Substitutions in a minibinder against nucleoside diphosphate kinase from Verrucomicrobiota

Target sequence: MEETLIILKPDCMEKRIAGEVISRFEKAGFDIVASKIMQLDGSILREHYAHVADKPFFPEIEAFMSSCPVMPMILSGDDVIAKVRELLGPTNSQEAPAGTIRGDLGTDMMRNVVHASDGPDTAAVEKKRFFPEL

Starting binder sequence: SLEGKLEEYSEEEVVEFMRNASNKEVRRFLKRLEADELYEVRQYLKRKVDSERLKENINIISNAVFAEAYYSPEEARRKAVQIIEKRLGQ

Folding the sequences together gives this model.
């Protein structure tokens, strides 16, 4: 059964909509394999966002993603990587249609409720990054 | 309208333009800017933010700037332009 890594981002946690987001995952038929509450720091964020870690805007991403504890989760299901991304909608919440998580609950491109792995290789790397104990 | 290179204008000239120009003029201006220039304009506005118009324009530019973090290099510029067009096309 395919697995993906998602993170309920600080906007999700601060708006207190984690329950609604999790409910949508369960209603879509995904199994929750793992979850935890985690404070992100600069080390893991520079690793996760390595492709832009040297950009002048990166400190803003770092400040946002570390602004409160977040909830990484591993979800499983048939074709779960693609199905989670369909349920979330486009990355920019302002372009996401109603009915998607980001269209209903998101604010913008950075404050888009949920991070989700974009492919199988990325999912494998990100699962180890956020759940090295498994 | 600001039609020259960004370096030809003072921060205050850019902020005043962004505060007062029409959405059409702002859209045309922002679409000509490279990613680093968009970031620079965003920082100019953040230092002087004193109106809802500037807050809205900061939000638009921020989405355009952060596309690089969430899209491939090939897609990031196109997404930035799409954001600018959609938000300032009305």
């Amino acid at each position: 059964m395919e697995e993906t890594l998602i993170i309920l981002k600080p906007d999700c946690m601060e708006k207190r909509i984690a329950g609604e987001v999790i409910s949508r995952f369960e209603k879509a038929g995904f199994d929750i394999v793992a979850s935890k509450i985690m404070q992100l720091d600069g080390s893991i964020l520079r690793e996760h966002y390595a492709h832009v870690a040297d950009k002048p805007f990166f400190p803003e991403i770092e400040a946002f993603m570390s602004s409160c504890p977040v909830m990484p989760m591993i979800l499983s299901g048939d074709d779960v990587i693609a199905k989670v991304r369909e349920l979330l909608g486009p990355t920019n919440s302002q372009e996401a249609p109603a009915g998607t998580i980001r269209g209903d609950l998101g604010t913008d491109m950075m404050r888009n409720v949920v991070h989700a792995s974009d492919g199988p290789d990325t999912a494998a790397v990100e699962k180890k990054r956020f759940f090295p104990e498994l | 309208s600001l039609e020259g290179k960004l370096e030809e204008y003072s921060e205050e000239e850019v902020v005043e333009f962004m505060r007062n120009a029409s959405n059409k003029e702002v859209r045309r201006f922002l679409k000509r800017l490279e990613a680093d220039e968009l970031y620079e304009v965003r920082q100019y506005l953040k230092r002087k933010v004193d109106s809802e118009r500037l807050k809205e324009n900061i939000n638009i530019i921020s989405n355009a700037v952060f596309a690089e973090a969430y899209y491939s290099p090939e897609e990031a510029r196109r997404k930035a332009v799409q954001i600018i067009e959609k938000r300032l096309g009305q």

All structures and binding effects described here are computed predictions, and none has been measured.

Mutant 1. Tyr71Arg replaces a binder loop residue that rests against the target's Thr91 and Met109. As long as it is included, the binder is predicted to underperform the template, which for now is the starting design. The arginine hydrogen-bonds to Thr91 but gives up the packing and brings a positive charge near the target's Arg85. Repulsion and the loss of the ring probably both count against it.

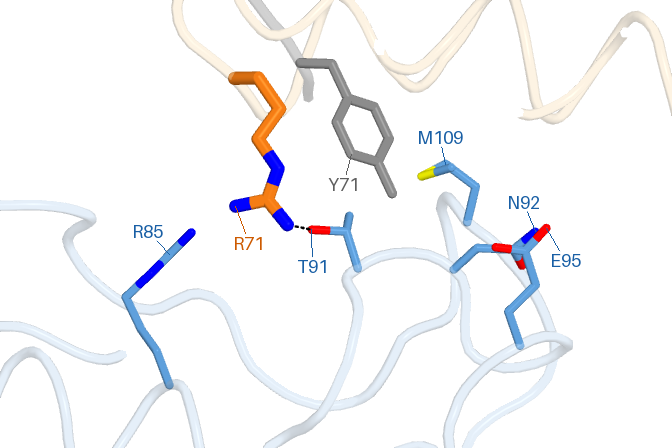
Tyr71Arg, with the old side chain in gray, the new one in orange, and target residues including Arg85, Thr91 and Met109 in blue. Only one of the repeated predictions is pictured each time, with dashes for its possible hydrogen bonds; the text goes by what most predictions agree on, which may be fewer bonds.

Mutant 2. Lys79Val changes a position in binder helix 5 that has no lasting contact with the target. As a result, predicted affinity rises, and this mutant becomes the template. The valine only grazes the target's Met109, while the binder's Lys86 gains packing and a salt bridge with the target's Glu95. The benefit may be indirect, perhaps a change in how helix 5 sits.

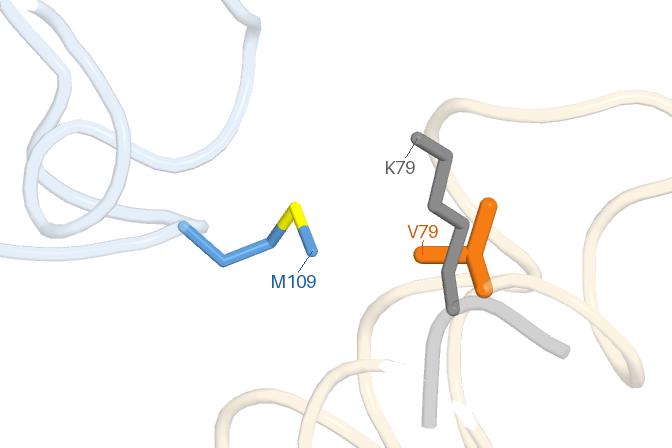
Lys79Val beside the target's Met109.

Mutant 3. Tyr39Glu and Asn63Ser come together. Tyr39, in binder helix 3, lies against the target's Pro56 and Phe57 and hydrogen-bonds to the Pro56 backbone. Asn63, in helix 4, hydrogen-bonds to the target's Gln94 and the backbone of Met109, against which it also packs. With both substitutions in place, the target is predicted to be engaged about as well as by the template, which stays. Glu39 keeps only the Pro56 packing, and Ser63 makes only faint contacts. A new hydrogen bond from the binder's Asn59 to the target's Asp108 may partly compensate.

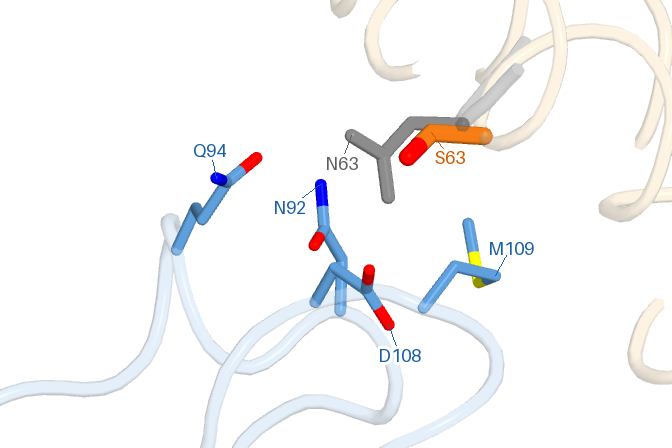
Asn63Ser with the target's Asn92, Gln94, Asp108 and Met109.

Mutant 4. Tyr39Thr, on its own, removes the binder ring that covers the target's Pro56 and Phe57. After this substitution, the binder is expected to bind far more loosely. Threonine reaches Pro56 but loses Phe57 and the backbone hydrogen bond. Glutamate lost the same contacts in mutant 3 at no net cost, although it had a partner substitution, so the contacts alone do not explain the size of this drop.

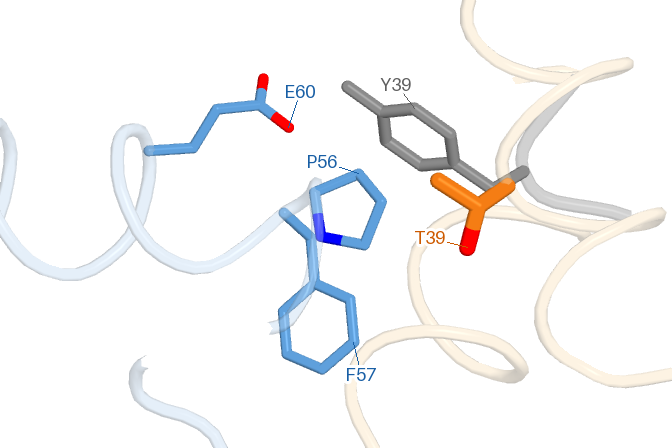
Tyr39Thr with the target's Pro56, Phe57 and Glu60.

Mutant 5. Arg42Tyr replaces a residue in binder helix 3 that forms a salt bridge with the target's Glu60. Compared with the template, it is predicted to reduce affinity. The tyrosine still hydrogen-bonds to Glu60 and also packs against it, but a neutral hydroxyl is probably a poorer partner for this carboxylate than a positive charge is.

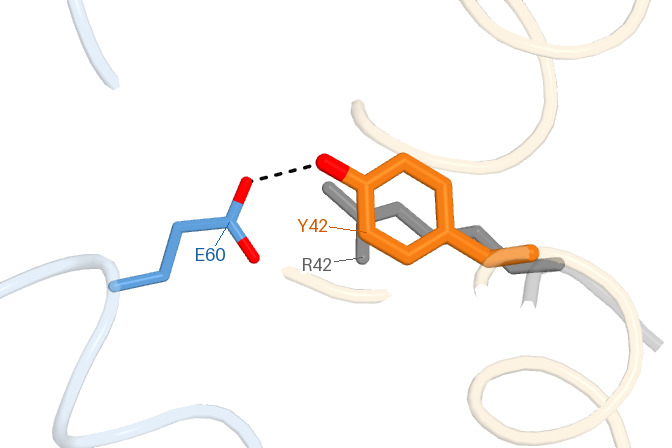
Arg42Tyr facing the target's Glu60.

Mutant 6. Ile83Ser shrinks a side chain in binder helix 5 that just brushes the target's Asn92 and Met109. The prediction classifies this mutant as affinity-neutral, and it is not kept. Serine sits loosely near the target's Asn92 and Glu95, suggesting a peripheral position. The salt bridge from the binder's Lys86 to Glu95 disappears with no clear penalty, which cautions against crediting it for mutant 2.

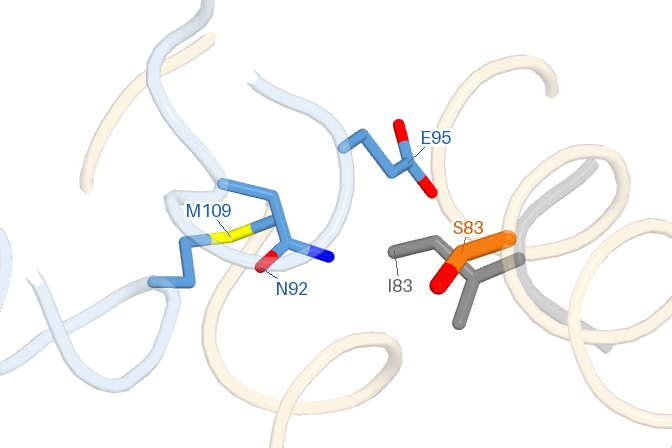
Ile83Ser near the target's Asn92, Glu95 and Met109.

Mutant 7. Ala69Met is paired with Lys86Arg. Ala69, in binder helix 4, contributes only a backbone hydrogen bond to the target's His51, while Lys86 packs and pairs with the target's Glu95. As long as both are included, the binder is predicted to outbind the template, so both are carried forward. Met69 keeps the backbone bond and reaches the target's Tyr49, Ile61 and Met110, and Arg86 keeps the salt bridge. The binder's residue 68 and Tyr70 gain hydrogen bonds to the target's His51 and Lys9, respectively, though some contacts elsewhere lapse. Filling a hydrophobic pocket is a plausible explanation, but neither substitution is tested alone.

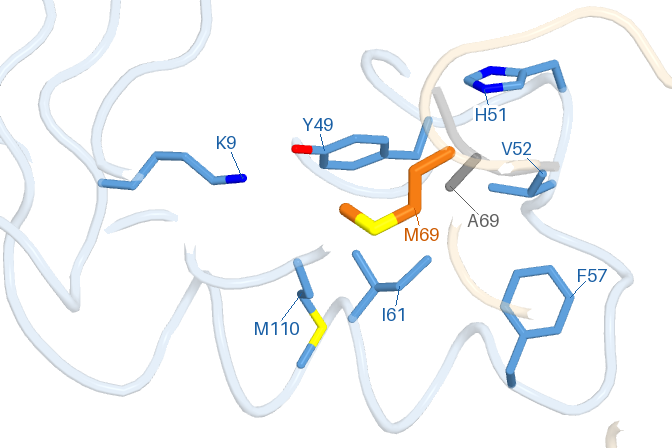
Ala69Met among target residues including Tyr49, His51, Ile61 and Met110.

Mutant 8. Val26Ile enlarges a residue in binder helix 2 that makes no steady contact with the target. As a result, predicted affinity is neither gained nor lost to any clear degree, and the template stands. Isoleucine also stays clear of the target, as one would expect for a conservative change away from the interface.

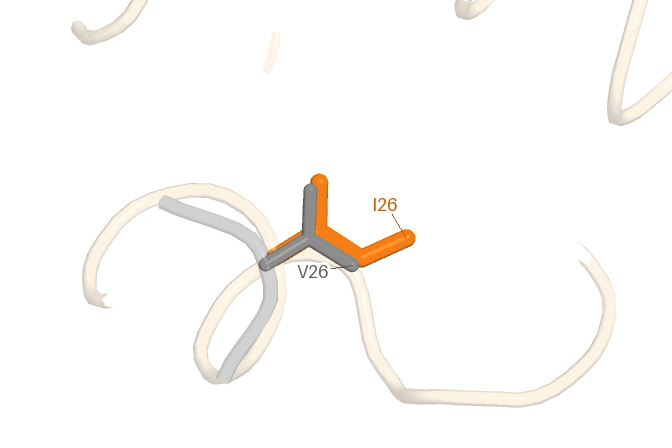
Val26Ile, with no target residue near enough to be drawn.

Mutant 9. Met69Lys alters the binder side chain that nestles among the target's Tyr49, Ile61 and Met110. With lysine in place, the target is predicted to be engaged far worse than by the template. The complex can no longer be modelled reliably, so no new contacts can be read. Lysine is about as long as methionine, but burying its charge among these largely nonpolar neighbours is probably costly.

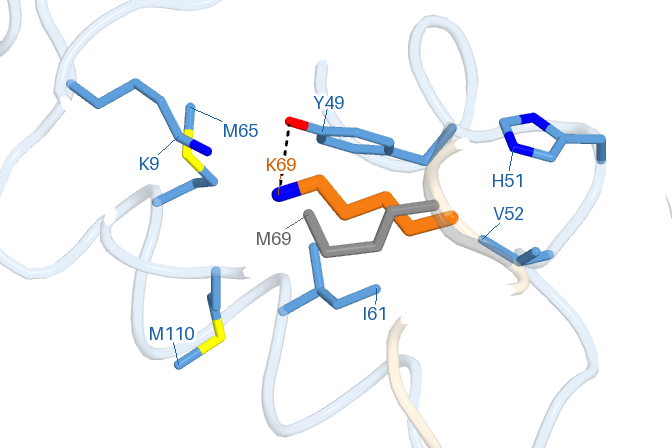
Met69Lys with target residues including Lys9, Tyr49, Ile61 and Met110.

Mutant 10. Ala35Ile and Ala67Phe enlarge two binder alanines. Ala35, in helix 3, has no persistent target contact, and Ala67, in helix 4, lightly touches the target's Met109. After these substitutions, the binder is expected to bind much more loosely. The prediction settles on no trustworthy arrangement of the two chains. Added bulk may crowd the interface or the binder's own helices, and either substitution could be responsible.

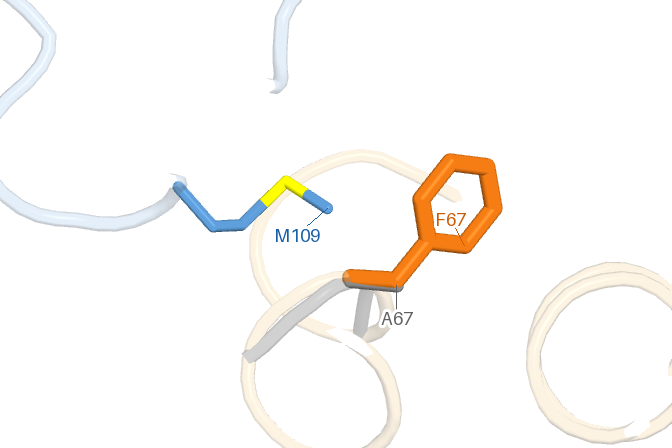
Ala67Phe beside the target's Met109.

Mutant 11. Lys46Arg changes a residue in binder helix 3 that, in the present template, only skims the target's Glu60. It is predicted to roughly preserve affinity and is not adopted. The arginine does form a salt bridge with Glu60. The binder's Arg42 already pairs with that carboxylate, so a second partner may add little.

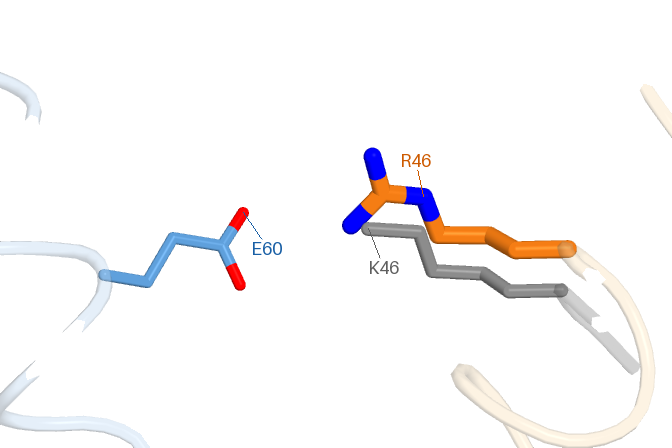
Lys46Arg facing the target's Glu60.

Mutant 12. Arg42Gln comes with Glu68Asp. The binder's Arg42 pairs with the target's Glu60. Glu68, in helix 4, forms a salt bridge with the target's Lys55, packs against Phe57 and bonds through its backbone to His51. The predicted classification is strongly affinity-reducing. Gln42 loses hold of the target, and Asp68 keeps His51 and Phe57 but not Lys55. Losing the charge at 42 fits mutant 5, although the two effects cannot be separated here.

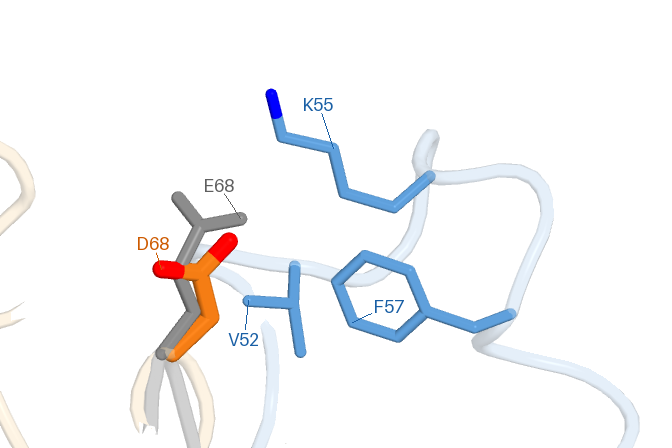
Glu68Asp with the target's Val52, Lys55 and Phe57.

Mutant 13. Asn59Trp and Arg87Leu both lie near the target's Gln94, which the binder's Asn59 (helix 4) grazes and its Arg87 (helix 5) hydrogen-bonds. As long as this pair is included, the binder is expected to fall far short of the template. Trp59 packs against the target's Gln94 and Asp108, Leu87 makes no stable contact, and the binder's Asn63 also loses its bond to Gln94. Together the substitutions strip that amide of its hydrogen-bond partners, which packing apparently cannot replace.

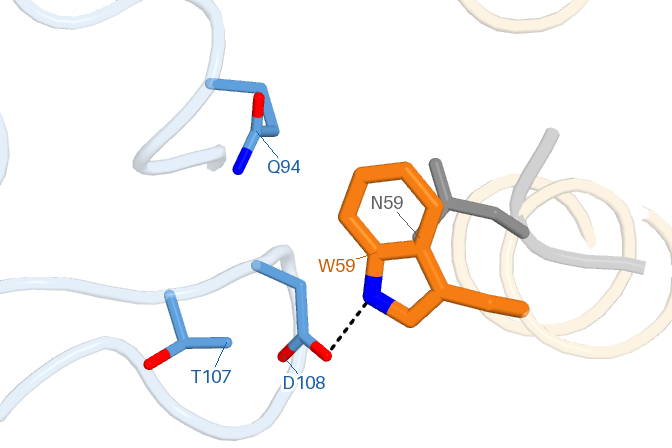
Asn59Trp with the target's Gln94, Thr107 and Asp108.

Mutant 14. Asn63Trp and Phe66Met both fall in binder helix 4. Asn63 bonds to the target's Gln94 and Met109 backbone, while Phe66 packs against its Phe57, Glu60, Ile61, Met109 and Met110. As a result of the pair, much of the predicted affinity is lost. No dependable model of the complex emerges. Tryptophan may be too large for the polar site, and methionine may fill the ring's space poorly, but their shares are unknown.

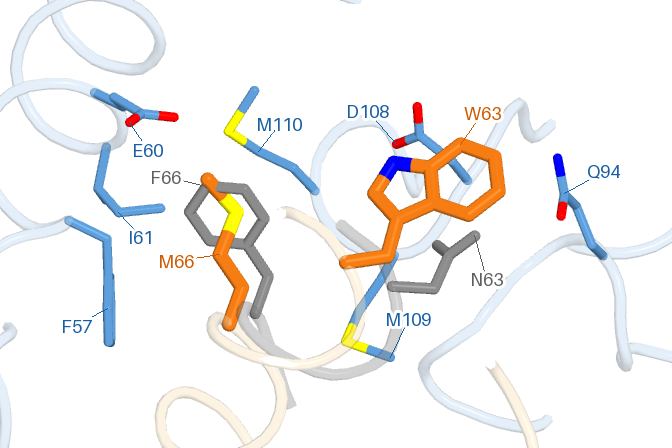
Asn63Trp and Phe66Met with target residues including Phe57, Ile61, Gln94, Met109 and Met110.

Mutant 15. Asn63Phe changes just the binder asparagine that hydrogen-bonds to the target's Gln94 and Met109 backbone. With it in place, predicted engagement of the target is far poorer than the template's. The ring makes neither bond and lies against the target's Asn92 and Glu95 instead, while the binder's Phe66 loses contact with the target's Ile61. Since small, polar serine was tolerated in mutant 3, nonpolar bulk probably matters more than the missing bonds alone.

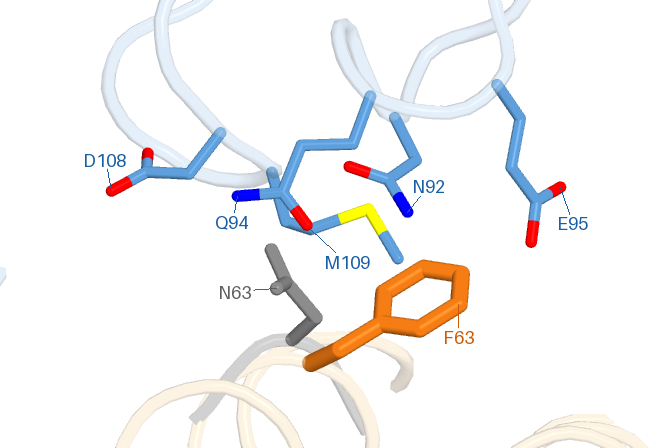
Asn63Phe with the target's Asn92, Gln94, Glu95, Asp108 and Met109.

Mutant 16. Arg42Tyr returns, now on the template carrying Met69 and Arg86, where the binder's Arg42 still pairs with the target's Glu60. After the substitution, the binder is again predicted to bind more loosely. Tyrosine once more offers Glu60 a hydrogen bond and packing. The same outcome on two templates strengthens the inference that the positive charge matters.

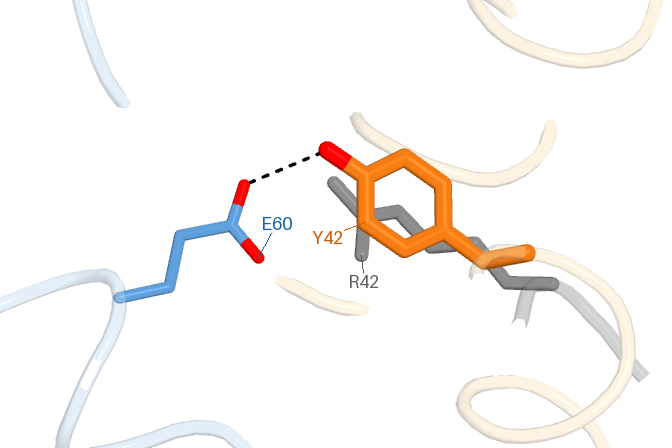
Arg42Tyr beside the target's Glu60.

Mutant 17. Tyr39Arg puts a positive charge where the binder's ring rests on the target's Pro56 and Phe57. Compared with the template, it is predicted to reduce affinity greatly. Arginine touches Phe57 but leaves Pro56, and the binder's Glu68 loses its links to the target's His51 and Lys55. The substitution may disturb how the binder sits along this whole target loop.

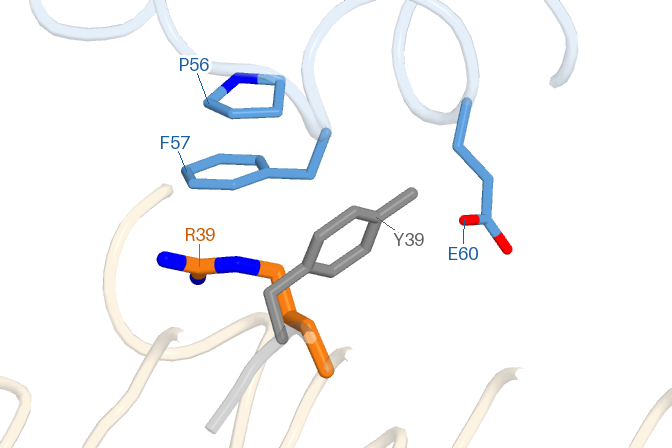
Tyr39Arg with the target's Pro56, Phe57 and Glu60.

Mutant 18. Asn63Pro and Phe66Asp replace the binder's hydrogen-bonding partner for the target's Gln94 and its ring between the target's Phe57, Ile61 and Met110. The prediction classes this mutant as strongly affinity-reducing. It yields no credible bound structure. Proline tends to disrupt a helix, and aspartate would bring a negative charge into a hydrophobic patch next to the target's Glu60, so either could be enough.

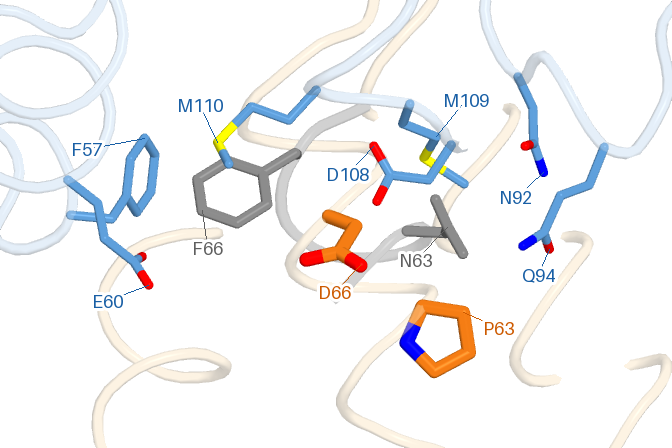
Asn63Pro and Phe66Asp with target residues including Phe57, Glu60, Gln94, Met109 and Met110.

Mutant 19. Glu68Ala trims the binder residue that pairs with the target's Lys55 and also contacts His51 and Phe57. As long as it is included, the binder is predicted to outbind the template, and it is kept. Alanine gives up the salt bridge but retains the backbone bond to His51 and the packing on Phe57, which the binder's Ala35 now also reaches. A small, uncharged, helix-favoring residue may let the binder settle closer to that ring.

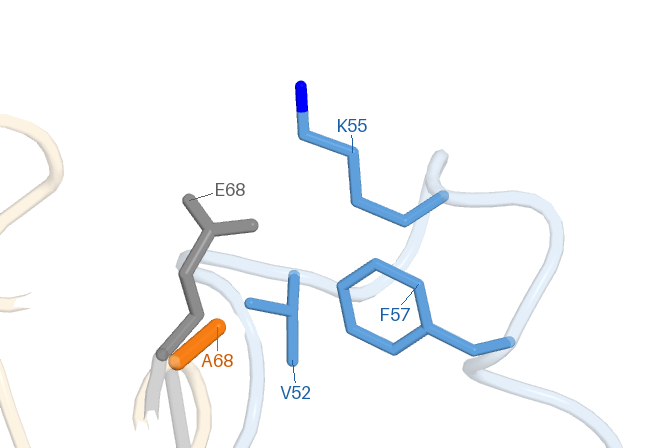
Glu68Ala with the target's Val52, Lys55 and Phe57.

The best design overall is mutant 19, which carries Lys79Val, Ala69Met, Lys86Arg and Glu68Ala. It is predicted to bind far better than the starting design, and its interface is modelled with confidence.

Final binder sequence: SLEGKLEEYSEEEVVEFMRNASNKEVRRFLKRLEADELYEVRQYLKRKVDSERLKENINIISNAVFAAMYYSPEEARRVAVQIIERRLGQ

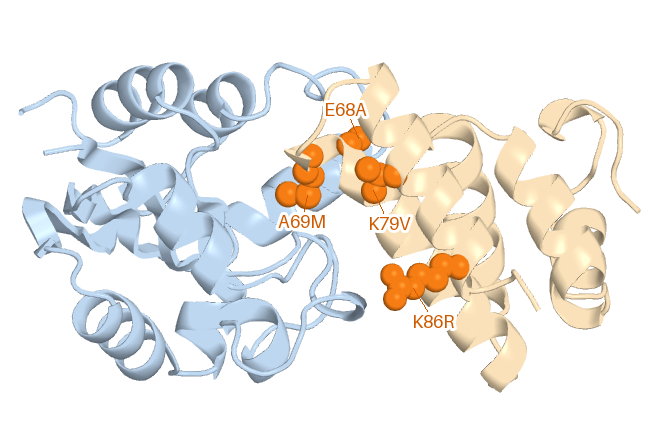
The whole final complex, with the target in pale blue, the binder in pale orange and side chains that differ from the start as orange spheres.

The predictions favor a binder whose helix 4 presents a nonpolar face to this target. Binder Phe66 covers the target's Phe57, Ile61, Met109 and Met110, and an uncharged methionine at 69 reaches Tyr49, Ile61 and Met110. Alanine is preferred to glutamate at binder position 68, where backbone bonding to the target's His51, shared with position 69, persists without the Lys55 salt bridge. Binder Ala35, Tyr39 and Val65 complete the cover over the target's Phe57, with tyrosine the safest choice at 39.

Around this core, the predictions favor matched polar partners: a positive Arg42 on the binder for the target's Glu60, and a compact, polar Asn63 together with Arg87 for its Gln94. Binder Tyr70 hydrogen-bonds to the target's Lys9, Asn112 and Met109 backbone, and Tyr71 to its Thr91. Val79 and Arg86 come from improved mutants but hold no steady target contact in the final model, while the changes tried at binder positions 26, 46 and 83 matter little.

The predictions disfavor lysine at binder position 69, an aromatic ring at 63, threonine or arginine at 39, a neutral residue at 42, and arginine at 71 near the target's Arg85. Replacing Phe66 or Arg87, or enlarging Ala35, Asn59 or Ala67, also looks risky, although those substitutions appear only in pairs.